Editing an antibody Fv against a bacterial DUF433 domain-containing protein

Target sequence: MTSIATVVHSNPDILGGAPVFVGTRVPVRALIDYLGGGQPLSEFLEDFPSVTREQAVAAHEQMISFFNFSAPKPCYTEEPRTTE

Starting heavy-chain and light-chain variable domains: VH: QVQLQQSDAELVKPGASVKISCKASGYTFTSNPMHWVKQKPEQGLEWIGYIYIAALIAKYNEKFKGKATLTADKSSSTAYMQLNSLTSEDSAVYFCKMERLDYWGQGTTLTVSS VL: DIVMTQSQKFMSTSLGNRVSVTCKASQNVNYRLAWFQQKPGQSPKTLIYSATSRASGVPDRFTGSGSGTDFTLTINNVQSEDLAEYFCQQYNSRPYTFGGGTKLEIK

Backbone model:
């Protein structure tokens, strides 16, 4: 897993500068929307196949670490019981 | 508060098409996929599909591919479901629902009379 | 497709009693199981998500339990406003599927 800067970037010519996954036009917001809605990571990856699992995990882990020290880390292969 | 307001009941002839709307008001319209659910009288619920409105990506239950088409208009905060080639089996109440599980539209009754 | 089975279509009870509505999945759905309440002429309302988490505004007398394939919605201290049909839904794998429903009646 790498730093957020190697998996996410902003470019004014892409979606008005919204953060996207490097090498794609997929906004990072889509990952937040899917996981926040209770959908598994696998459905996000199926719907946005240009994003790798490694990119999605790295971006999500960095956002949890950066903005909320107490947020639980999601399970990407088996989902443990969480409060959502 | 978030509200999902669906279009009025429809009475249509077999073979026609109908477009049902679901207008979201409030803060959360773009934050979750919008789901569509079918309920026939005295029967269970069937998941039709969802649309992720921010990216306009729609995914369907295989049973409804070719029957239903999901679209959205971000500027009006409105999702749409078009149903084609209507038969009496399509007579049902149709709900839109936000992925967040807390928000359902009021339902739109479709009657296909022959 | 994952089949969700609610084996009892009707249940009768008295005010103040405890009732349990069951739901069985044909395959493991982990914790991705929701419970809905639907009163006649109304939209479904979410009671439980992630098998055990109450939705906002849902009274504490509604509890969800189970994981994997066997799930239970328990209603403690049944009130008159709890007269409804109850559905489970799995959202672990597309297509998402619902149970056939259980109608709760008061005698």
């Amino acid at each position: 897993m790498t730093s957020i800067a190697t998996v996410v970037h902003s470019n004014p010519d892409i979606l008005g500068g919204a953060p996207v996954f490097v090498g794609t036009r997929v906004p990072v917001r889509a990952l937040i929307d899917y996981l926040g809605g209770g959908q598994p990571l696998s459905e996000f990856l199926e719907d946005f196949p240009s994003v790798t699992r490694e990119q999605a995990v790295a971006a999500h882990e960095q956002m949890i670490s950066f903005f909320n020290f107490s947020a639980p880390k999601p399970c990407y292969t088996e989902e443990p019981r969480t409060t959502e | 508060q978030v509200q999902l307001q669906q279009s009025d009941a429809e009475l249509v002839k077999p073979g026609a098409s109908v477009k049902i709307s679901c207008k979201a008001s409030g803060y959360t319209f773009t934050s979750n996929p919008m789901h569509w659910v079918k309920q026939k009288p005295e029967q269970g619920l069937e998941w039709i599909g969802y649309i992720y409105i921010a990216a306009l990506i729609a995914k369907y239950n295989e049973k409804f591919k070719g029957k239903a088409t999901l679209t959205a208009d971000k500027s009006s905060s409105t999702a749409y479901m078009q149903l084609n080639s209507l038969t009496s089996e399509d007579s049902a109440v149709y709900f839109c629902k936000m992925e967040r599980l807390d928000y359902w539209g009021q339902g739109t009754t479709l009657t296909v009379s022959s | 497709d994952i089949v969700m089975t609610q084996s009892q279509k009707f249940m009768s009870t008295s005010l103040g009693n405890r009732v349990s509505v069951t739901c069985k999945a044909s395959q493991n759905v982990n914790y991705r199981l929701a419970w809905f309440q639907q009163k006649p002429g109304q939209s479904p309302k979410t009671l439980i998500y992630s098998a055990t988490s109450r939705a906002s505004g849902v009274p504490d007398r509604f509890t969800g339990s189970g994981s994997g394939t066997d799930f239970t919605l328990t209603i403690n201290n049944v009130q008159s406003e709890d007269l409804a049909e109850y559905f489970c839904q799995q959202y672990n794998s597309r297509p998402y599927t619902f149970g056939g429903g259980t109608k709760l009646e008061i005698k």

The site covered helical target residues from Arg29 to Asp47, plus Pro27, Gly38, Gln39, Pro40 and Phe48 in loops. It combined a hydrophobic patch around Ala30, Tyr34 and Phe48 with an acidic cluster of Glu43, Glu46 and Asp47. Numbering runs sequentially along each chain, not by an antibody scheme.

Every structure and effect here came from a computed model of the interface, and nothing was measured. Each mutant was built on the best design so far, the baseline, and compared with it.

The first mutant combined heavy-chain Y50D with light-chain Y96I, and its predicted engagement with the target faded. Heavy-chain Tyr50 had hydrogen-bonded to target Asp47, while light-chain Tyr96 had packed against and hydrogen-bonded to target Glu43. The mutant could not be placed reliably. Aspartate might repel those acids and isoleucine has no hydroxyl to offer them, so either edit could have been responsible.

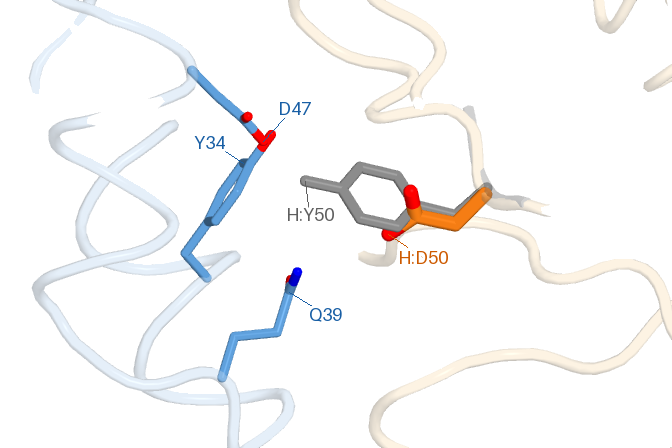
Heavy-chain Y50D laid onto the baseline pose near target Tyr34, Gln39 and Asp47, with the old side chain gray, the new one orange and target residues blue. The close-ups each come from a single predicted structure, whose polar contacts are dashed; the text follows the consensus of the predictions, so the two can differ.

For modelled binding, light-chain R32K/Y96F was detrimental. Light-chain Arg32 had rested on target Pro40 and formed a salt bridge with Glu79 in the target's tail. Lysine kept the charge with less reach, and phenylalanine kept the ring at 96 without the hydroxyl that bonded to target Glu43. Without a trustworthy pose, the effects could not be separated.

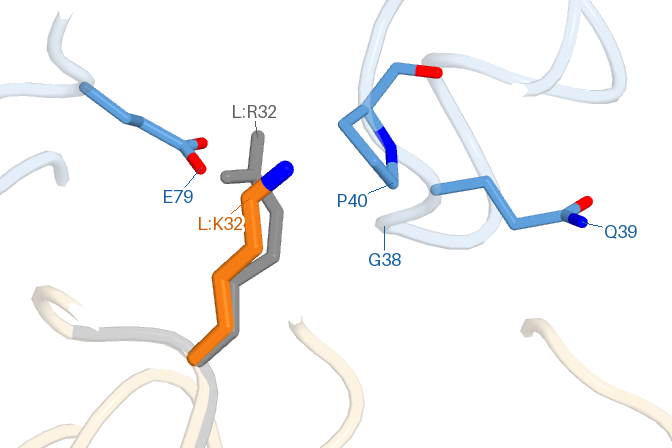
Light-chain R32K laid onto the baseline pose near target Gly38, Gln39, Pro40 and Glu79.

With heavy-chain S31N present, the predicted hold on the target loosened. The serine had only grazed target Arg29 and Asp33, and the mutant's placement was uncertain. The contacts did not explain the loss.

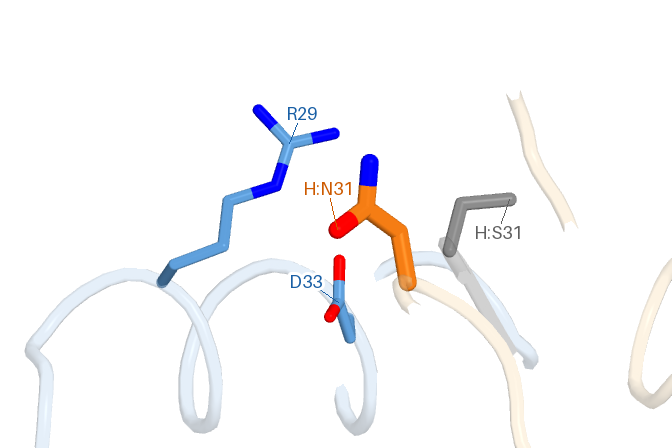
Heavy-chain S31N laid onto the baseline pose near target Arg29 and Asp33.

Introduced into the baseline, heavy-chain T30L/Y50L with light-chain S93Y weakened computed binding. Heavy-chain Thr30 and light-chain Ser93 had merely brushed target Asp33 and Glu43, respectively. No dependable pose emerged. Leucine at 50 could not replace the hydrogen bond to target Asp47, though the added bulk at the other positions may also have mattered.

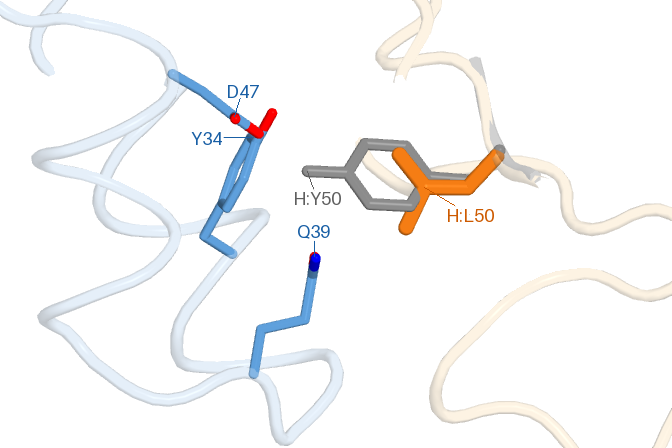
Heavy-chain Y50L laid onto the baseline pose near target Tyr34, Gln39 and Asp47.

The binder was next altered by heavy-chain S31D/Y50W and light-chain R94H, and its predicted grip loosened. Light-chain Arg94 had lain against target Glu43 and formed salt bridges with Glu46 and Asp47. Histidine, shorter and mostly uncharged, seemed a poor substitute. However, the hydroxyl at heavy-chain 50 was also gone, an acid had been added near target Asp33, and the complex was too uncertain to apportion blame.

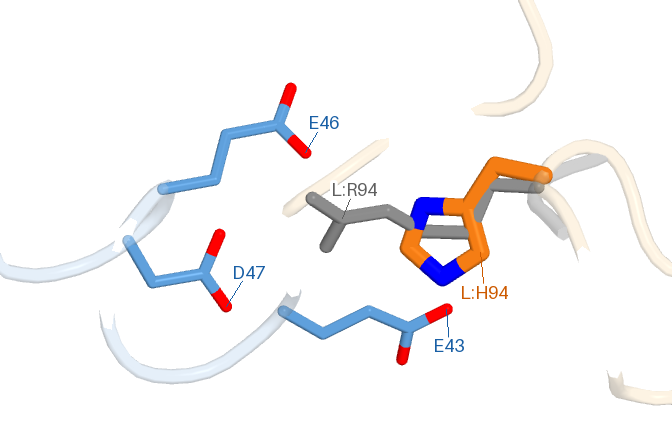
Light-chain R94H laid onto the baseline pose near target Glu43, Glu46 and Asp47.

With heavy-chain S31N and light-chain Y31D in place, the binder was expected to bind about as well as before. Heavy-chain Asn31 hydrogen-bonded to target Arg29, while light-chain Asp31 only skimmed target Arg81, where the tyrosine had packed. This looked like an even trade, but S31N alone had fared worse, so the asparagine could not be counted as a gain. The baseline stayed.

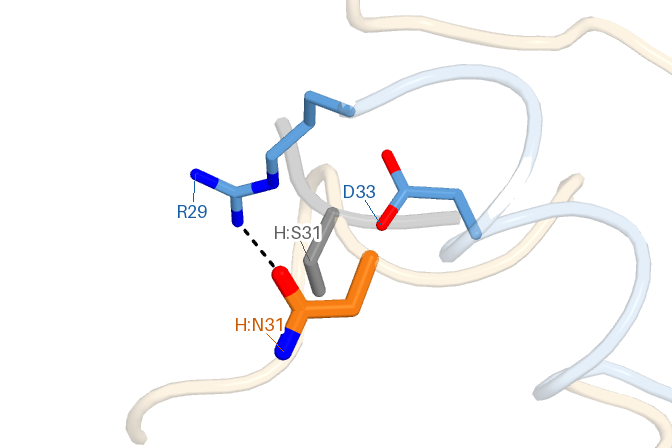
Heavy-chain S31N beside target Arg29 and Asp33.

For heavy-chain Y50L/Y52S with light-chain R32K, modelled engagement fell. Heavy-chain Tyr52 had packed against target Ala30, Asp33, Tyr34 and Phe48 and hydrogen-bonded to Asp33. Serine was probably too small to cover that surface. The other edits had both appeared in weaker mutants already, and this one also lacked a reliable pose.

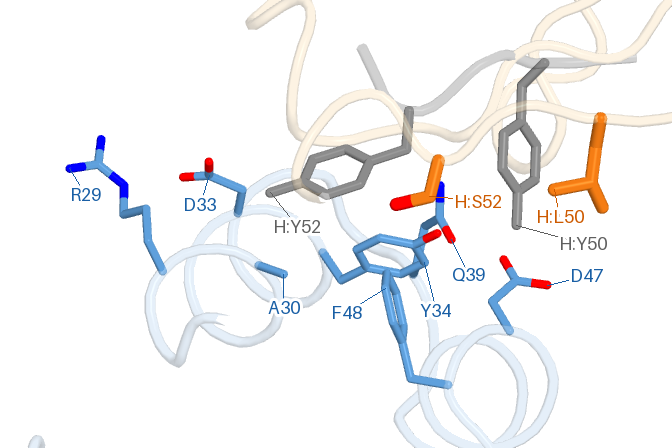
Heavy-chain Y52S and Y50L with target Arg29, Ala30, Asp33, Tyr34, Gln39, Asp47 and Phe48.

Light-chain T52Q/R94I was unfavorable for predicted binding. Light-chain Thr52 had had only a glancing contact with target Arg81, so the likelier cause was replacing the salt-bridging Arg94 with a hydrophobic side chain. That remained an inference, as the model could not settle where the mutant sat.

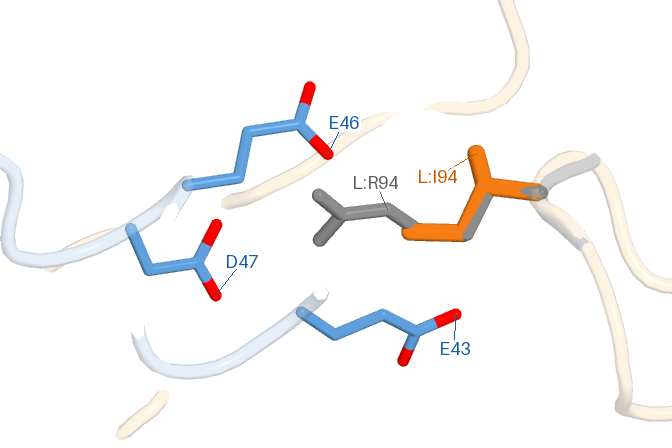
Light-chain R94I laid onto the baseline pose near target Glu43, Glu46 and Asp47.

Given light-chain T52V/S93T, the computed hold slackened. Both were conservative edits at the fringe, near target Arg81 and Glu43 respectively. The resulting pose was unreliable, and those faint original contacts offered no explanation.

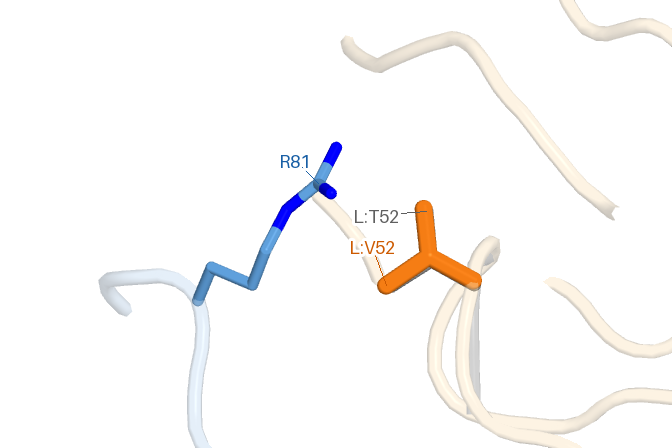
Light-chain T52V laid onto the baseline pose near target Arg81.

Built into the baseline, heavy-chain A55L/R100K tightened predicted binding. Heavy-chain Ala55 in CDR-H2 had touched target Phe48, and leucine reached Pro27 as well, plausibly filling out the hydrophobic patch. Lys100 in CDR-H3 packed against target Gly37, whereas the arginine had made no consistent contact. The pose also shifted, and light-chain Asn30 gained a hydrogen bond to the backbone of target Glu78. Neither edit could be credited alone, and both went into the new baseline.

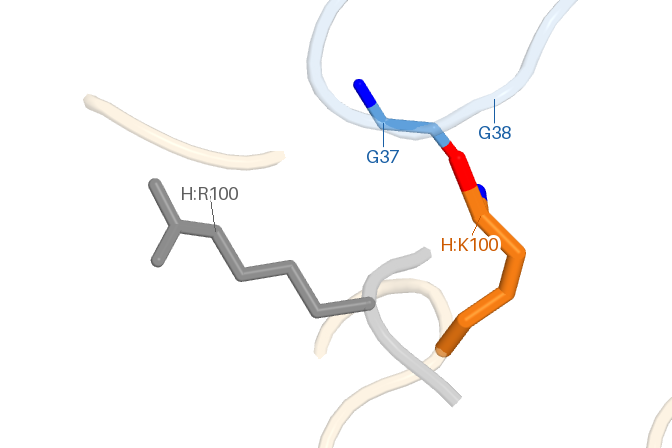
Heavy-chain R100K beside target Gly37 and Gly38.

Heavy-chain A54F came next, and the modelled grip tightened. The alanine had had no lasting contact, but phenylalanine packed against target Pro27 and Arg29. Aromatic rings sit well against both proline and arginine, which probably explained the gain. The pose shifted again, and the improvement came despite light-chain Asn30 and Tyr31 losing their contacts with target Glu78 and Arg81. This edit was carried forward.

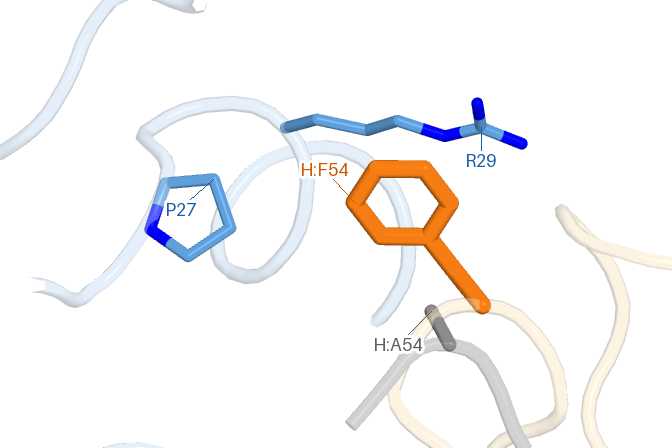
Heavy-chain A54F beside target Pro27 and Arg29.

With light-chain R94Q in place, the binder was predicted to bind far worse, and no credible pose remained. Glutamine is polar and fairly long but cannot form the arginine's salt bridges to target Glu46 and Asp47. This lone edit, consistent with the histidine and isoleucine mutants, suggested that the acidic cluster needed a positive partner here.

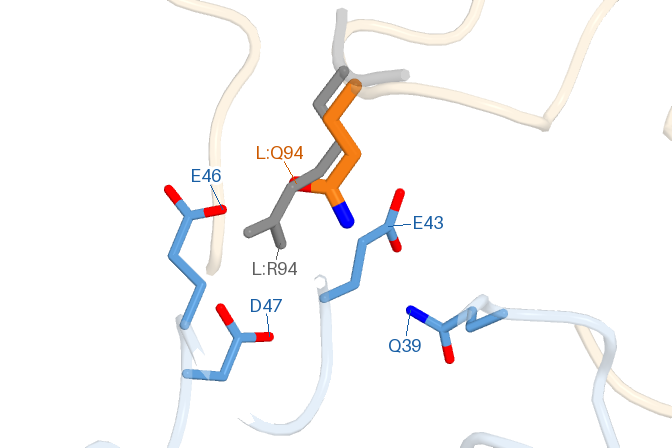
Light-chain R94Q laid onto the baseline pose near target Gln39, Glu43, Glu46 and Asp47.

With heavy-chain K59Q and light-chain N28V/Y31R, predicted engagement declined. Heavy-chain Gln59 still packed against target Asp47, but a neutral hydrogen bond replaced the lysine's salt bridge. Light-chain Tyr31 had by then been resting on target Cys75, a contact arginine did not keep, and light-chain 28 made no consistent contact either way. The lost charge pair, the lost packing or both could have accounted for the decline.

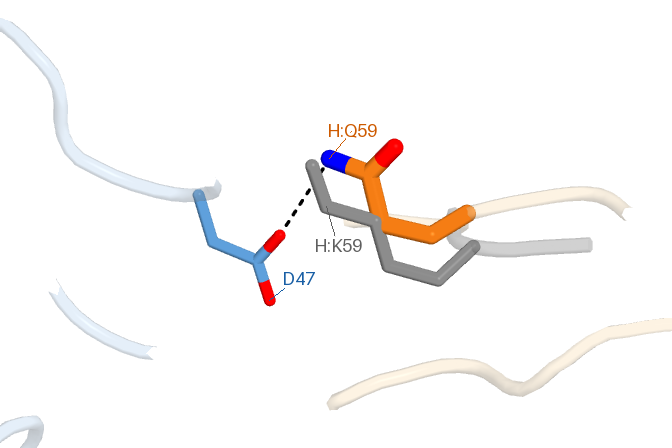
Heavy-chain K59Q beside target Asp47.

For computed binding, heavy-chain P33H/D102Y with light-chain R32Y was beneficial. Heavy-chain Pro33 had hardly reached target Gln39, whereas histidine packed against Tyr34 and Gln39 and hydrogen-bonded to the latter. Heavy-chain Tyr50 also gained a hydrogen bond to target Glu43. Light-chain Tyr32 kept the arginine's packing on target Pro40 but not on Cys75, and heavy-chain 102 had no steady contact before or after. The histidine, a ring with polar nitrogens, was the most visible candidate for the gain, but it was never tested alone. All three edits joined the baseline.

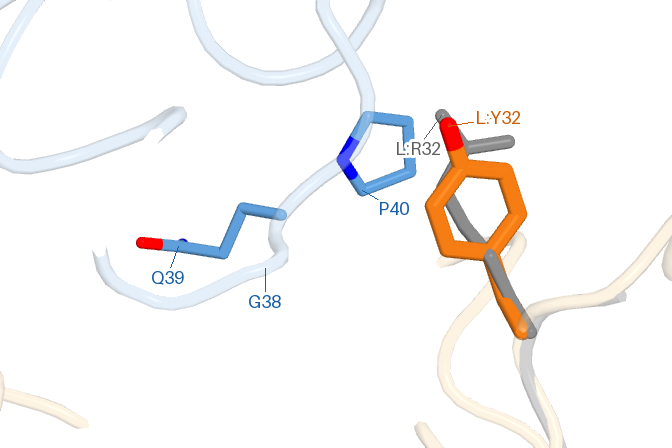
Light-chain R32Y near target Gly38, Gln39 and Pro40, with the previous binder laid onto the new pose.

Once heavy-chain L55H was present, the predicted hold loosened. Histidine still packed against target Pro27 and Phe48, but its polar ring probably suited them less well than leucine had. Heavy-chain Ser31 also lost a hydrogen bond that it had been making to target Arg29.

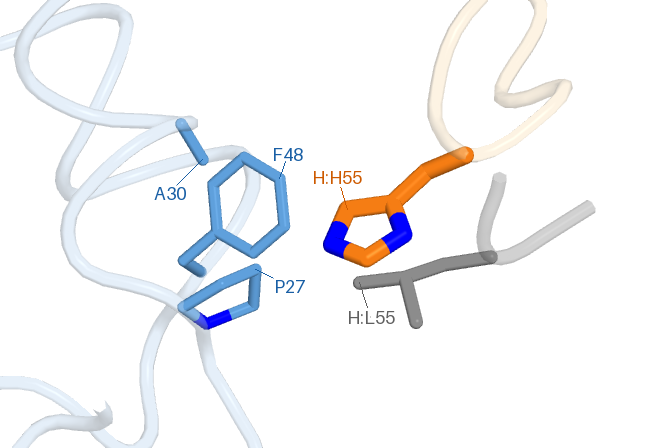
Heavy-chain L55H beside target Pro27, Ala30 and Phe48.

Added to the baseline, heavy-chain Y52H with light-chain Y91W weakened modelled binding sharply. Heavy-chain His52 kept the hydrogen bond to target Asp33 and the packing on Asp33 and Tyr34, but lost Ala30 and Phe48. Light-chain 91, previously grazing target Gly38, Pro40 and Glu43, now grazed only Pro40. Heavy-chain Tyr50 lost its bonds to target Glu43 and Asp47, and heavy-chain Ser31 its bond to Arg29. New polar contacts from heavy-chain Thr30 and light-chain Arg94 and Tyr96 evidently did not compensate. As with serine, a smaller residue at heavy-chain 52 may have left the hydrophobic patch uncovered, though the tryptophan could have contributed.

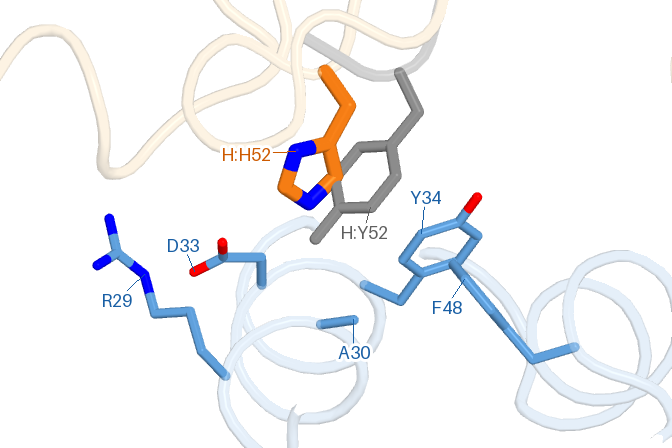
Heavy-chain Y52H beside target Arg29, Ala30, Asp33, Tyr34 and Phe48.

The binder was then altered by heavy-chain E99Q, and its predicted grip stayed about the same. Glutamine retained the packing on target Gly37 and added a hydrogen bond to its backbone, along with packing on Gln39. Light-chain Arg94 gained a salt bridge to target Glu43 while heavy-chain Tyr50 lost its bond there. The extra contacts brought no clear benefit, and the edit was not kept.

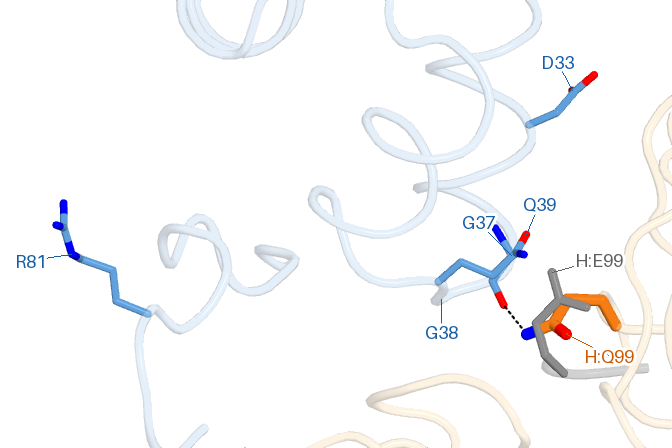
Heavy-chain E99Q with target Asp33, Gly37, Gly38, Gln39 and Arg81.

With heavy-chain T28D in place, binding was expected to be essentially unchanged. Neither side chain made steady contact with the target, which probably explained the indifference. The baseline stayed.

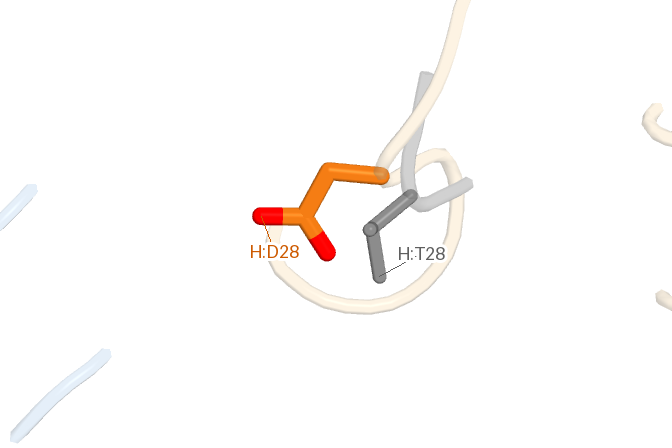
Heavy-chain T28D, with the previous binder laid onto the new pose and no target residue near enough to draw.

The best design overall carried heavy-chain P33H/A54F/A55L/R100K/D102Y and light-chain R32Y. It was predicted to bind far better than the starting Fv, although its modelled interface was only moderately confident.

Final sequences: VH: QVQLQQSDAELVKPGASVKISCKASGYTFTSNHMHWVKQKPEQGLEWIGYIYIFLLIAKYNEKFKGKATLTADKSSSTAYMQLNSLTSEDSAVYFCKMEKLYYWGQGTTLTVSS VL: DIVMTQSQKFMSTSLGNRVSVTCKASQNVNYYLAWFQQKPGQSPKTLIYSATSRASGVPDRFTGSGSGTDFTLTINNVQSEDLAEYFCQQYNSRPYTFGGGTKLEIK

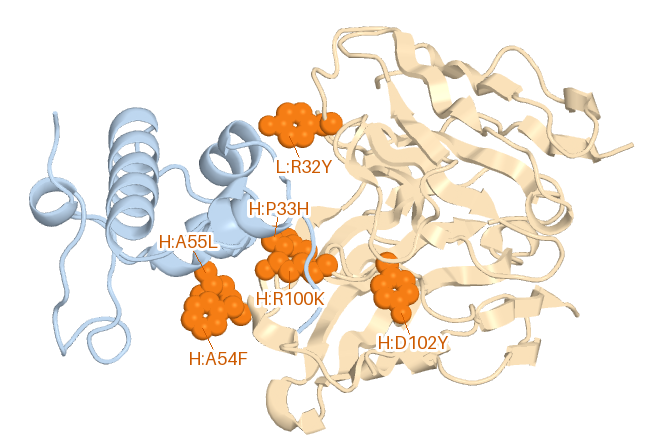
The whole final complex, with the target pale blue, the binder pale orange and side chains that differ from the start as orange spheres.

The predictions favored broad hydrophobic coverage of target Pro27, Ala30, Tyr34 and Phe48 by heavy-chain CDR-H2. That meant a large aromatic at 52, with tyrosine also bonding to target Asp33, phenylalanine at 54, and nonpolar residues such as Leu55 and Ile57. Opposite the target's Glu43, Glu46 and Asp47, they favored positive charge, most clearly light-chain Arg94 and more tentatively heavy-chain Lys59. The hydroxyls of heavy-chain Tyr50 and light-chain Tyr96 also looked worth keeping, though these were only ever changed alongside other edits.

Between those regions, the preferred design had heavy-chain His33 at target Gln39, heavy-chain Lys100 at Gly37 and light-chain Tyr32 at Pro40, each supported only as part of a combination. Heavy-chain Thr30 and Ser31 hydrogen-bonded to target Arg29, while contacts with the target's tail appeared dispensable. The predictions argued against removing the charge at light-chain 94, shrinking heavy-chain 52 or making heavy-chain 55 polar, and against assuming that an extra hydrogen bond would improve binding.